The target was an HPt domain-containing protein from Nitrosopumilus sp.

Target sequence: MSDEFIKIATEEINEEISELDKLLSTCQNDANIFSSADKFQQHTHKIKGLSPMMGKEELDSFSAILDSLLKKMIGGMTINGIFNDMRDSVSLMKQSMSEPDCDLAEIKSRISKSLNNLK

Starting nanobody, numbered sequentially rather than by an antibody scheme: EVQLVESGGGLVQPGGSLRLSCAASGFTFVEIYAAWFRQAPGKEREGVSGIFLFRGRTYYADSVKGRFTISSDNAKNTVYLQMNSLRPEDTAVYYCARVYYDDDDDRPSTVPEYWGKGTLVTVSS

Predicted starting complex, target first:
Amino acid sequence: MSDEFIKIATEEINEEISELDKLLSTCQNDANIFSSADKFQQHTHKIKGLSPMMGKEELDSFSAILDSLLKKMIGGMTINGIFNDMRDSVSLMKQSMSEPDCDLAEIKSRISKSLNNLK
Amino acid sequence: EVQLVESGGGLVQPGGSLRLSCAASGFTFVEIYAAWFRQAPGKEREGVSGIFLFRGRTYYADSVKGRFTISSDNAKNTVYLQMNSLRPEDTAVYYCARVYYDDDDDRPSTVPEYWGKGTLVTVSS
Repeated sequence: MSDEFIKIATEEINEEISELDKLLSTCQNDANIFSSADKFQQHTHKIKGLSPMMGKEELDSFSAILDSLLKKMIGGMTINGIFNDMRDSVSLMKQSMSEPDCDLAEIKSRISKSLNNLK
Repeated sequence: EVQLVESGGGLVQPGGSLRLSCAASGFTFVEIYAAWFRQAPGKEREGVSGIFLFRGRTYYADSVKGRFTISSDNAKNTVYLQMNSLRPEDTAVYYCARVYYDDDDDRPSTVPEYWGKGTLVTVSS
């Protein structure tokens, strides 16, 4: 892949994370997350699509799990503590783009447990 | 099944223009990225231009900047390459490549890349 391709794809991912951050800034509780789940999902699905093109395996797997949870919330499921989980998720996504040793395992585990409990 | 149909190639004089089209059909996936590549006889395939479809960002090889323009029409599932001020060195088979992902995939996925069969552009007096 060319350097220009990699640069643009990285900018695209960072823009989607920035949009998540902006959405989150309009939320103050779990109910605000539920009411905006479709808007959050619009960005997580793009991050899921772009991440494999960059070889960002951890971000790819994390964004896919988060995207799945958001789809369930669009379908009417509610999750206690989702505001804090979304805040932590967005913060760690941002960190993962600049820190090569950023560990997403803990947040992935929290989101996965929430997703499994909805089954 | 995804089908890519390239068109618009042909014979043109130096300084002329052509518009290449790459129409896609039969897909249920989210389109991420499309690009044009070219291969002159006896040479390696090289990237010409690309477009990221979420935000419409474009890039161009230095040899075509200012002369070629990539664009998309999402309603028609078609990507275009407008080629102006053509030169003999632009002579090549031009290929469309398009990248999709399956929006229903809840796990990390390989993002498949699809290629057209190519359309010949000849720039000659």

Every structure and effect on binding described here is a computed prediction, plausible but never measured.

Modelling of the binder change Tyr33Asp placed it far below the starting design, which served as the first reference. In CDR1, Tyr33 had rested against the target's Phe5 and Met53, whereas the aspartate mutant had no reliable bound position. A short, charged side chain is costly to remove from water and probably made a poor partner for these nonpolar residues. Tyr33 stayed.

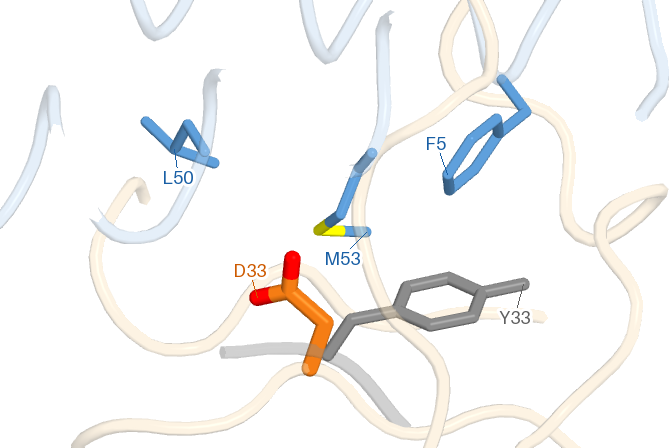
Tyr33Asp is laid onto the reference pose, with the old side chain in gray, the new one in orange, and target Phe5, Leu50 and Met53 in blue. Throughout, dashed lines are the polar contacts of just the one model drawn; the text goes by what most predictions agree on, which may be fewer bonds.

Consider next Phe52Val, in the binder's CDR2. It was predicted to hurt binding badly. Phe52 had covered a hydrophobic helical patch formed by target Phe5, Ile8 and Ala9, and with valine the complex could not be modelled with confidence. Valine is also nonpolar, so it probably lacked the reach and broad face of the ring. The change was dropped.

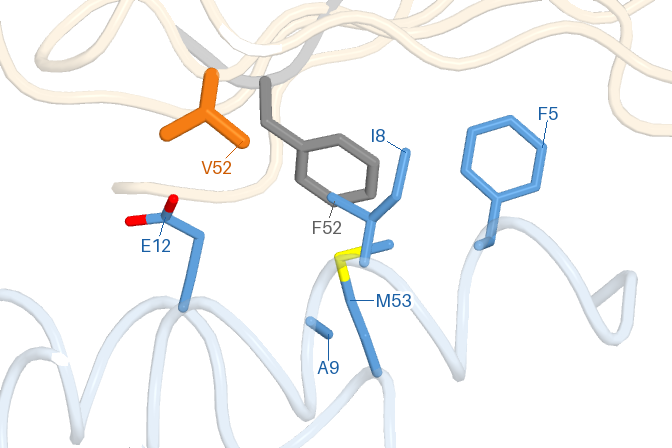
Phe52Val is shown with target Phe5, Ile8, Ala9, Glu12 and Met53.

Relative to the reference, the CDR3 double mutant Tyr101Phe and Arg107Gly was expected to bind better. Tyr101 had lain against target His45, Lys48 and Gly49, hydrogen bonding to both the side chain and backbone of His45. Phenylalanine kept the packing without those bonds, which suggested that the hydroxyl was dispensable. Arg107 had only grazed target Ala64, and glycine brushed Ala64 and Lys48.

Nearby, binder Asp105 gained a salt bridge to target Lys71, while binder Asp103 lost its backbone hydrogen bond to that lysine and binder Asp106 lost its bond to target Ser68. The loop may have settled differently, but neither change could be credited alone. Both were carried into the new reference.

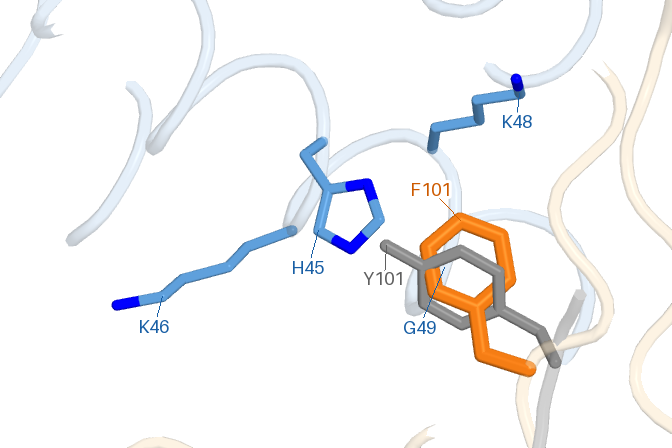
Tyr101Phe is shown with target His45, Lys46, Lys48 and Gly49.

In the modelled complex, the binder's Phe101Asn was a strongly affinity-reducing change. The ring had packed against target His45, Lys48 and Gly49, and no convincing bound arrangement emerged with asparagine. Glycine leaves a helix backbone exposed, offering a surface that a ring can probably cover much better than a small polar amide. Phe101 was retained.

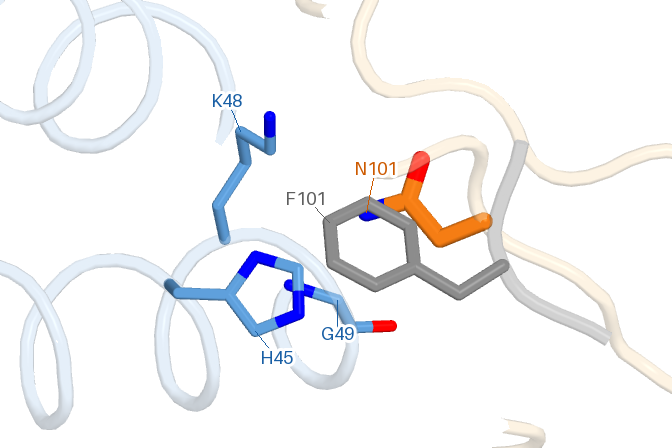
Phe101Asn appears beside target His45, Lys48 and Gly49.

Prediction for the paired CDR2 changes Phe54Leu and Tyr59Ala put the mutant far below the reference. Binder Phe54 had contacted target Lys46 and Leu50, while binder Tyr59 had lain over target Glu4, Phe5 and Ile8. Without the two rings, the binder could not be placed reliably. Lost packing was a likely cause, though the share of each change was unknown. Neither was kept.

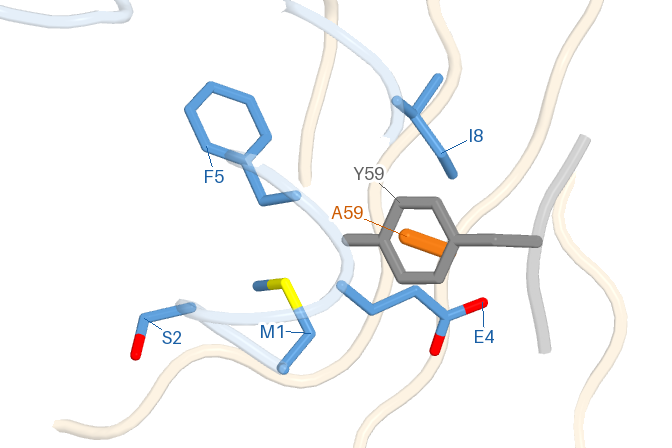
Tyr59Ala is shown with target Met1, Ser2, Glu4, Phe5 and Ile8.

Now take Tyr59Ile. It helped predicted binding and joined the reference. The binder's isoleucine touched the same target residues as tyrosine had, Glu4, Phe5 and Ile8, so this position evidently did not need a ring. A branched aliphatic side chain may have fitted the patch more neatly. Over in CDR3, binder Ser109 also gained a hydrogen bond to target Asp60, so the benefit was not necessarily all local.

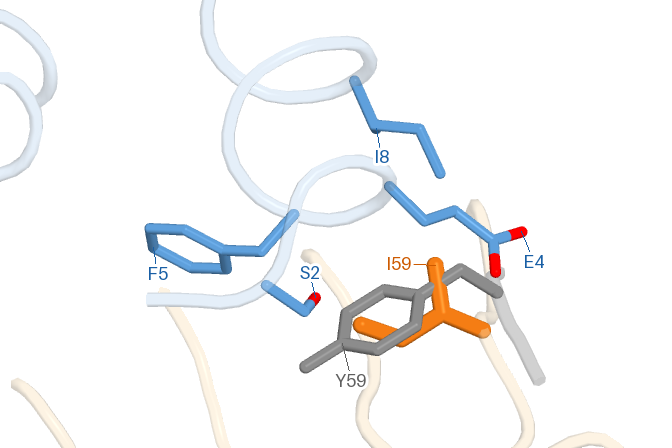
Tyr59Ile appears beside target Ser2, Glu4, Phe5 and Ile8.

Compared with this reference, Phe101Trp was predicted to bind worse. The binder's tryptophan still met target His45 and Gly49 but lacked phenylalanine's contact with Lys48. The larger double ring may have sat less comfortably along the helix. Together with the asparagine mutant, this pointed to a preference for a ring of moderate size, and Phe101 stayed.

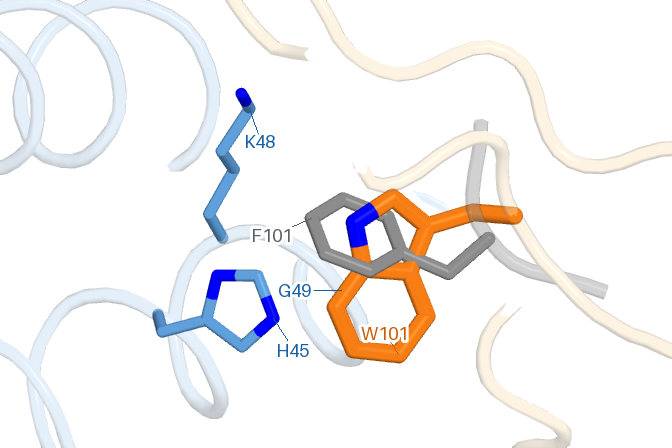
Phe101Trp is shown with target His45, Lys48 and Gly49.

For the binder in complex with the target, Val111Leu was computed to be roughly affinity-neutral. This CDR3 valine had leaned on target Pro52, and the longer leucine reached Met53 as well. Both side chains apparently suited this nonpolar spot, and the added contact brought no clear benefit. The reference kept valine.

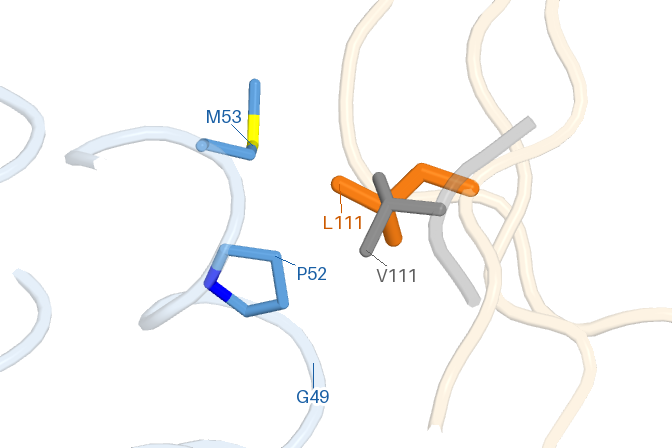
Val111Leu appears with target Gly49, Pro52 and Met53.

Modelling of Phe54Tyr together with Arg57Val placed this CDR2 mutant far below the reference. Binder Phe54 had packed against target Lys46 and Leu50, and binder Arg57 had touched target Ile8 while forming salt bridges to Glu11 and Glu12. The mutant gave no trustworthy complex. Valine could not pair with the glutamates, and tyrosine may have pushed a hydroxyl into a poorly suited space. Either or both could have been responsible, and both were discarded.

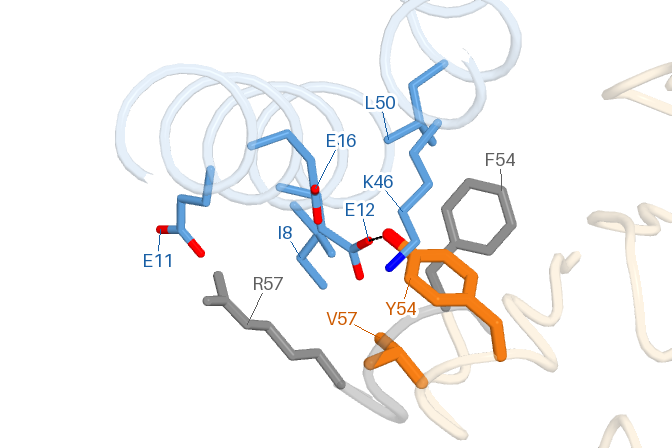
Phe54Tyr and Arg57Val are shown with target Ile8, Glu11, Glu12, Glu16, Lys46 and Leu50.

Turn to Ile32Phe, in the binder's CDR1. It hurt predicted binding. Isoleucine had sat against target Gly49 and Met53, and phenylalanine kept both while adding Leu50. The contacts alone did not explain the decline, although a rigid ring might have crowded a space that isoleucine already filled well. Ile32 remained.

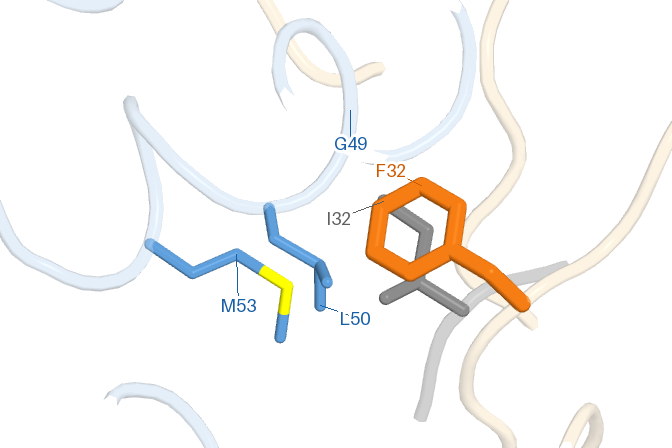
Ile32Phe appears beside target Gly49, Leu50 and Met53.

Relative to the reference, Phe52Lys was expected to bind far worse. Where the binder's phenylalanine had packed against target Phe5, Ile8 and Ala9, lysine left the whole binding arrangement uncertain. Lysine has more reach than valine, but it is narrow, flexible and charged. The two mutants together suggested that this patch needed both bulk and nonpolar character. Phe52 was kept.

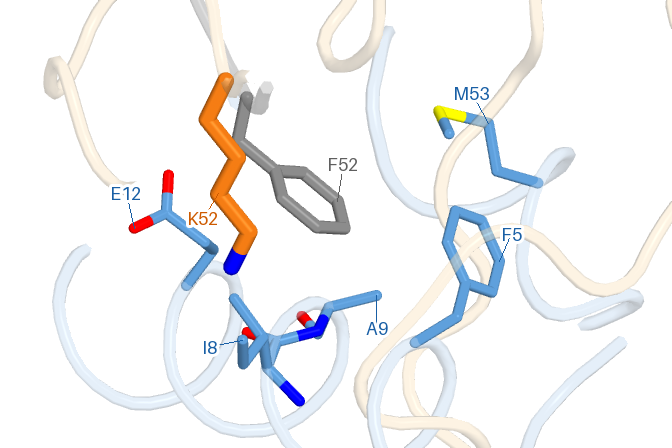
Phe52Lys is laid onto the reference pose, with target Phe5, Ile8, Ala9, Glu12 and Met53.

In the computed complex, the binder's Tyr33Ile was an affinity-reducing change. Isoleucine preserved tyrosine's contacts with target Phe5 and Met53, and the setback was smaller than with aspartate. Nonpolar character therefore seemed to supply part of what this site needed. Aromatic rings interact well with other rings and with methionine sulfur, which may explain tyrosine's advantage. The reference was unchanged.

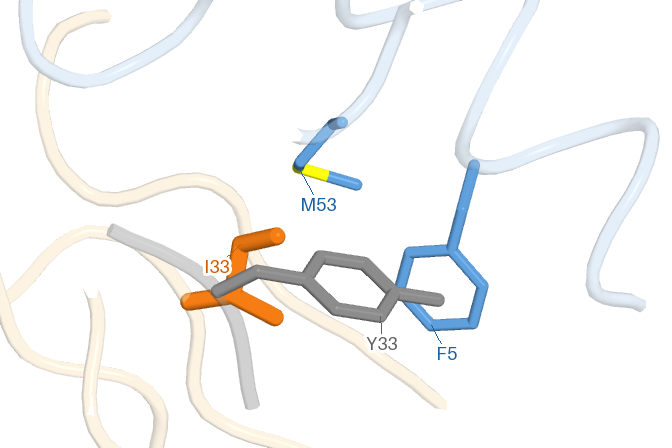
Tyr33Ile is shown with target Phe5 and Met53.

Prediction for Pro112Tyr, in the binder's CDR3, put it above the reference. Neither proline nor tyrosine made a lasting contact with the target, so direct interactions offered no explanation. Proline restricts the backbone, and replacing it may have let the loop sit more favorably, but that was conjecture. The change was carried forward.

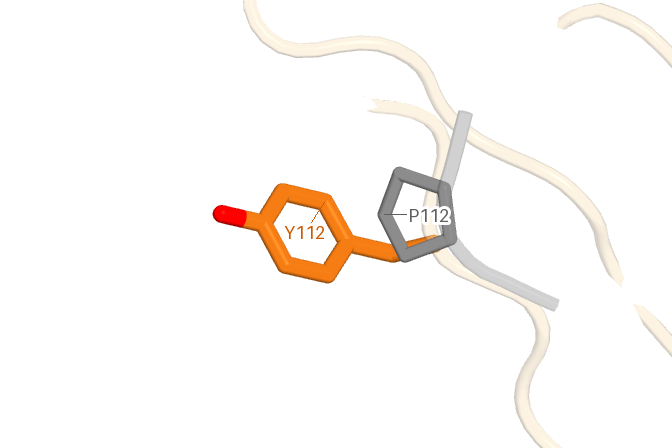
Pro112Tyr is shown with no target residue near enough to be drawn.

Consider Tyr33Asn. It was predicted to weaken binding severely. The binder's tyrosine had packed against target Phe5 and Met53, and with asparagine no dependable bound position was found. Asparagine resembles aspartate in size but is neutral, so charge alone was unlikely to explain the earlier loss. Both side chains were probably too small and polar for this surface. Tyr33 stayed.

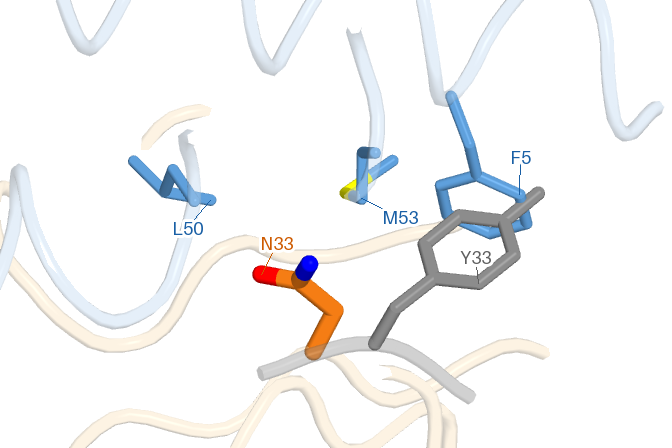
Tyr33Asn appears beside target Phe5, Leu50 and Met53.

Against the reference, Ser109Gly was expected to bind about equally well. This CDR3 serine had packed against target Lys48, hydrogen bonded to its backbone, and used both its own side chain and backbone to bond with target Asp60. Glycine held none of these contacts. However, binder Gly107 gained a backbone hydrogen bond to target Lys48, and binder Pro108 came to rest on target Ala64, which may have compensated. The reference kept serine.

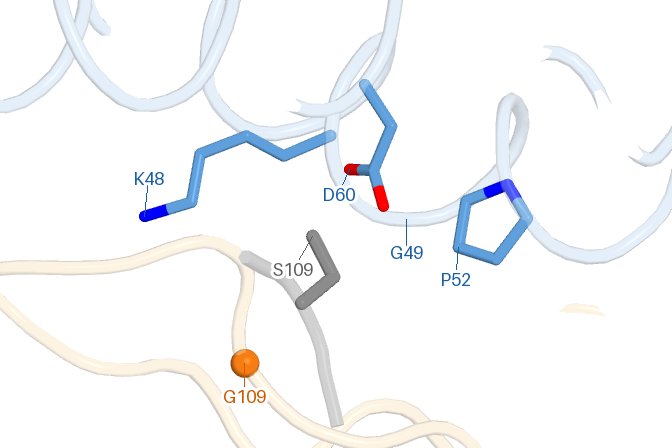
Ser109Gly is shown with target Lys48, Gly49, Pro52 and Asp60.

The best design overall carried Tyr59Ile, Tyr101Phe, Arg107Gly and Pro112Tyr. It was predicted to bind far better than the starting nanobody, with moderate confidence in the modelled interface.

Final sequence: EVQLVESGGGLVQPGGSLRLSCAASGFTFVEIYAAWFRQAPGKEREGVSGIFLFRGRTIYADSVKGRFTISSDNAKNTVYLQMNSLRPEDTAVYYCARVYFDDDDDGPSTVYEYWGKGTLVTVSS

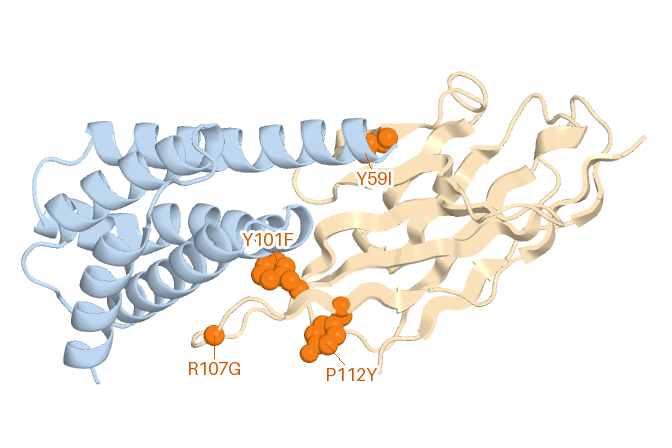
The whole final complex is shown with the target in pale blue, the binder in pale orange, and the side chains that differ from the start as orange spheres.

For this target, the predictions favored a binder that covered its nonpolar helical surfaces with well-sized side chains. The clearest preferences were for aromatic rings: binder Tyr33 on target Phe5 and Met53, binder Phe52 on target Phe5, Ile8 and Ala9, and binder Phe101 on target His45 and Gly49. Isoleucine was preferred to the aromatic alternatives at binder positions 32 and 59, while valine or leucine served at 111.

Around this core, the favored design kept binder Phe54 against target Lys46 and Leu50, and set binder Arg55 and Arg57 against the target's acidic stretch of Glu11, Glu12, Glu15 and Glu16. Preserving these looked prudent, although positions 54 and 57 were changed only in double mutants and 55 was never varied. In CDR3, tyrosine was favored over proline at 112, glycine at 107 was supported only alongside Phe101, and the hydrogen bonds of Ser109 appeared replaceable. The predictions argued against small polar side chains at binder positions 33 and 101, a small or charged one at 52, and extra bulk at 32 or 101.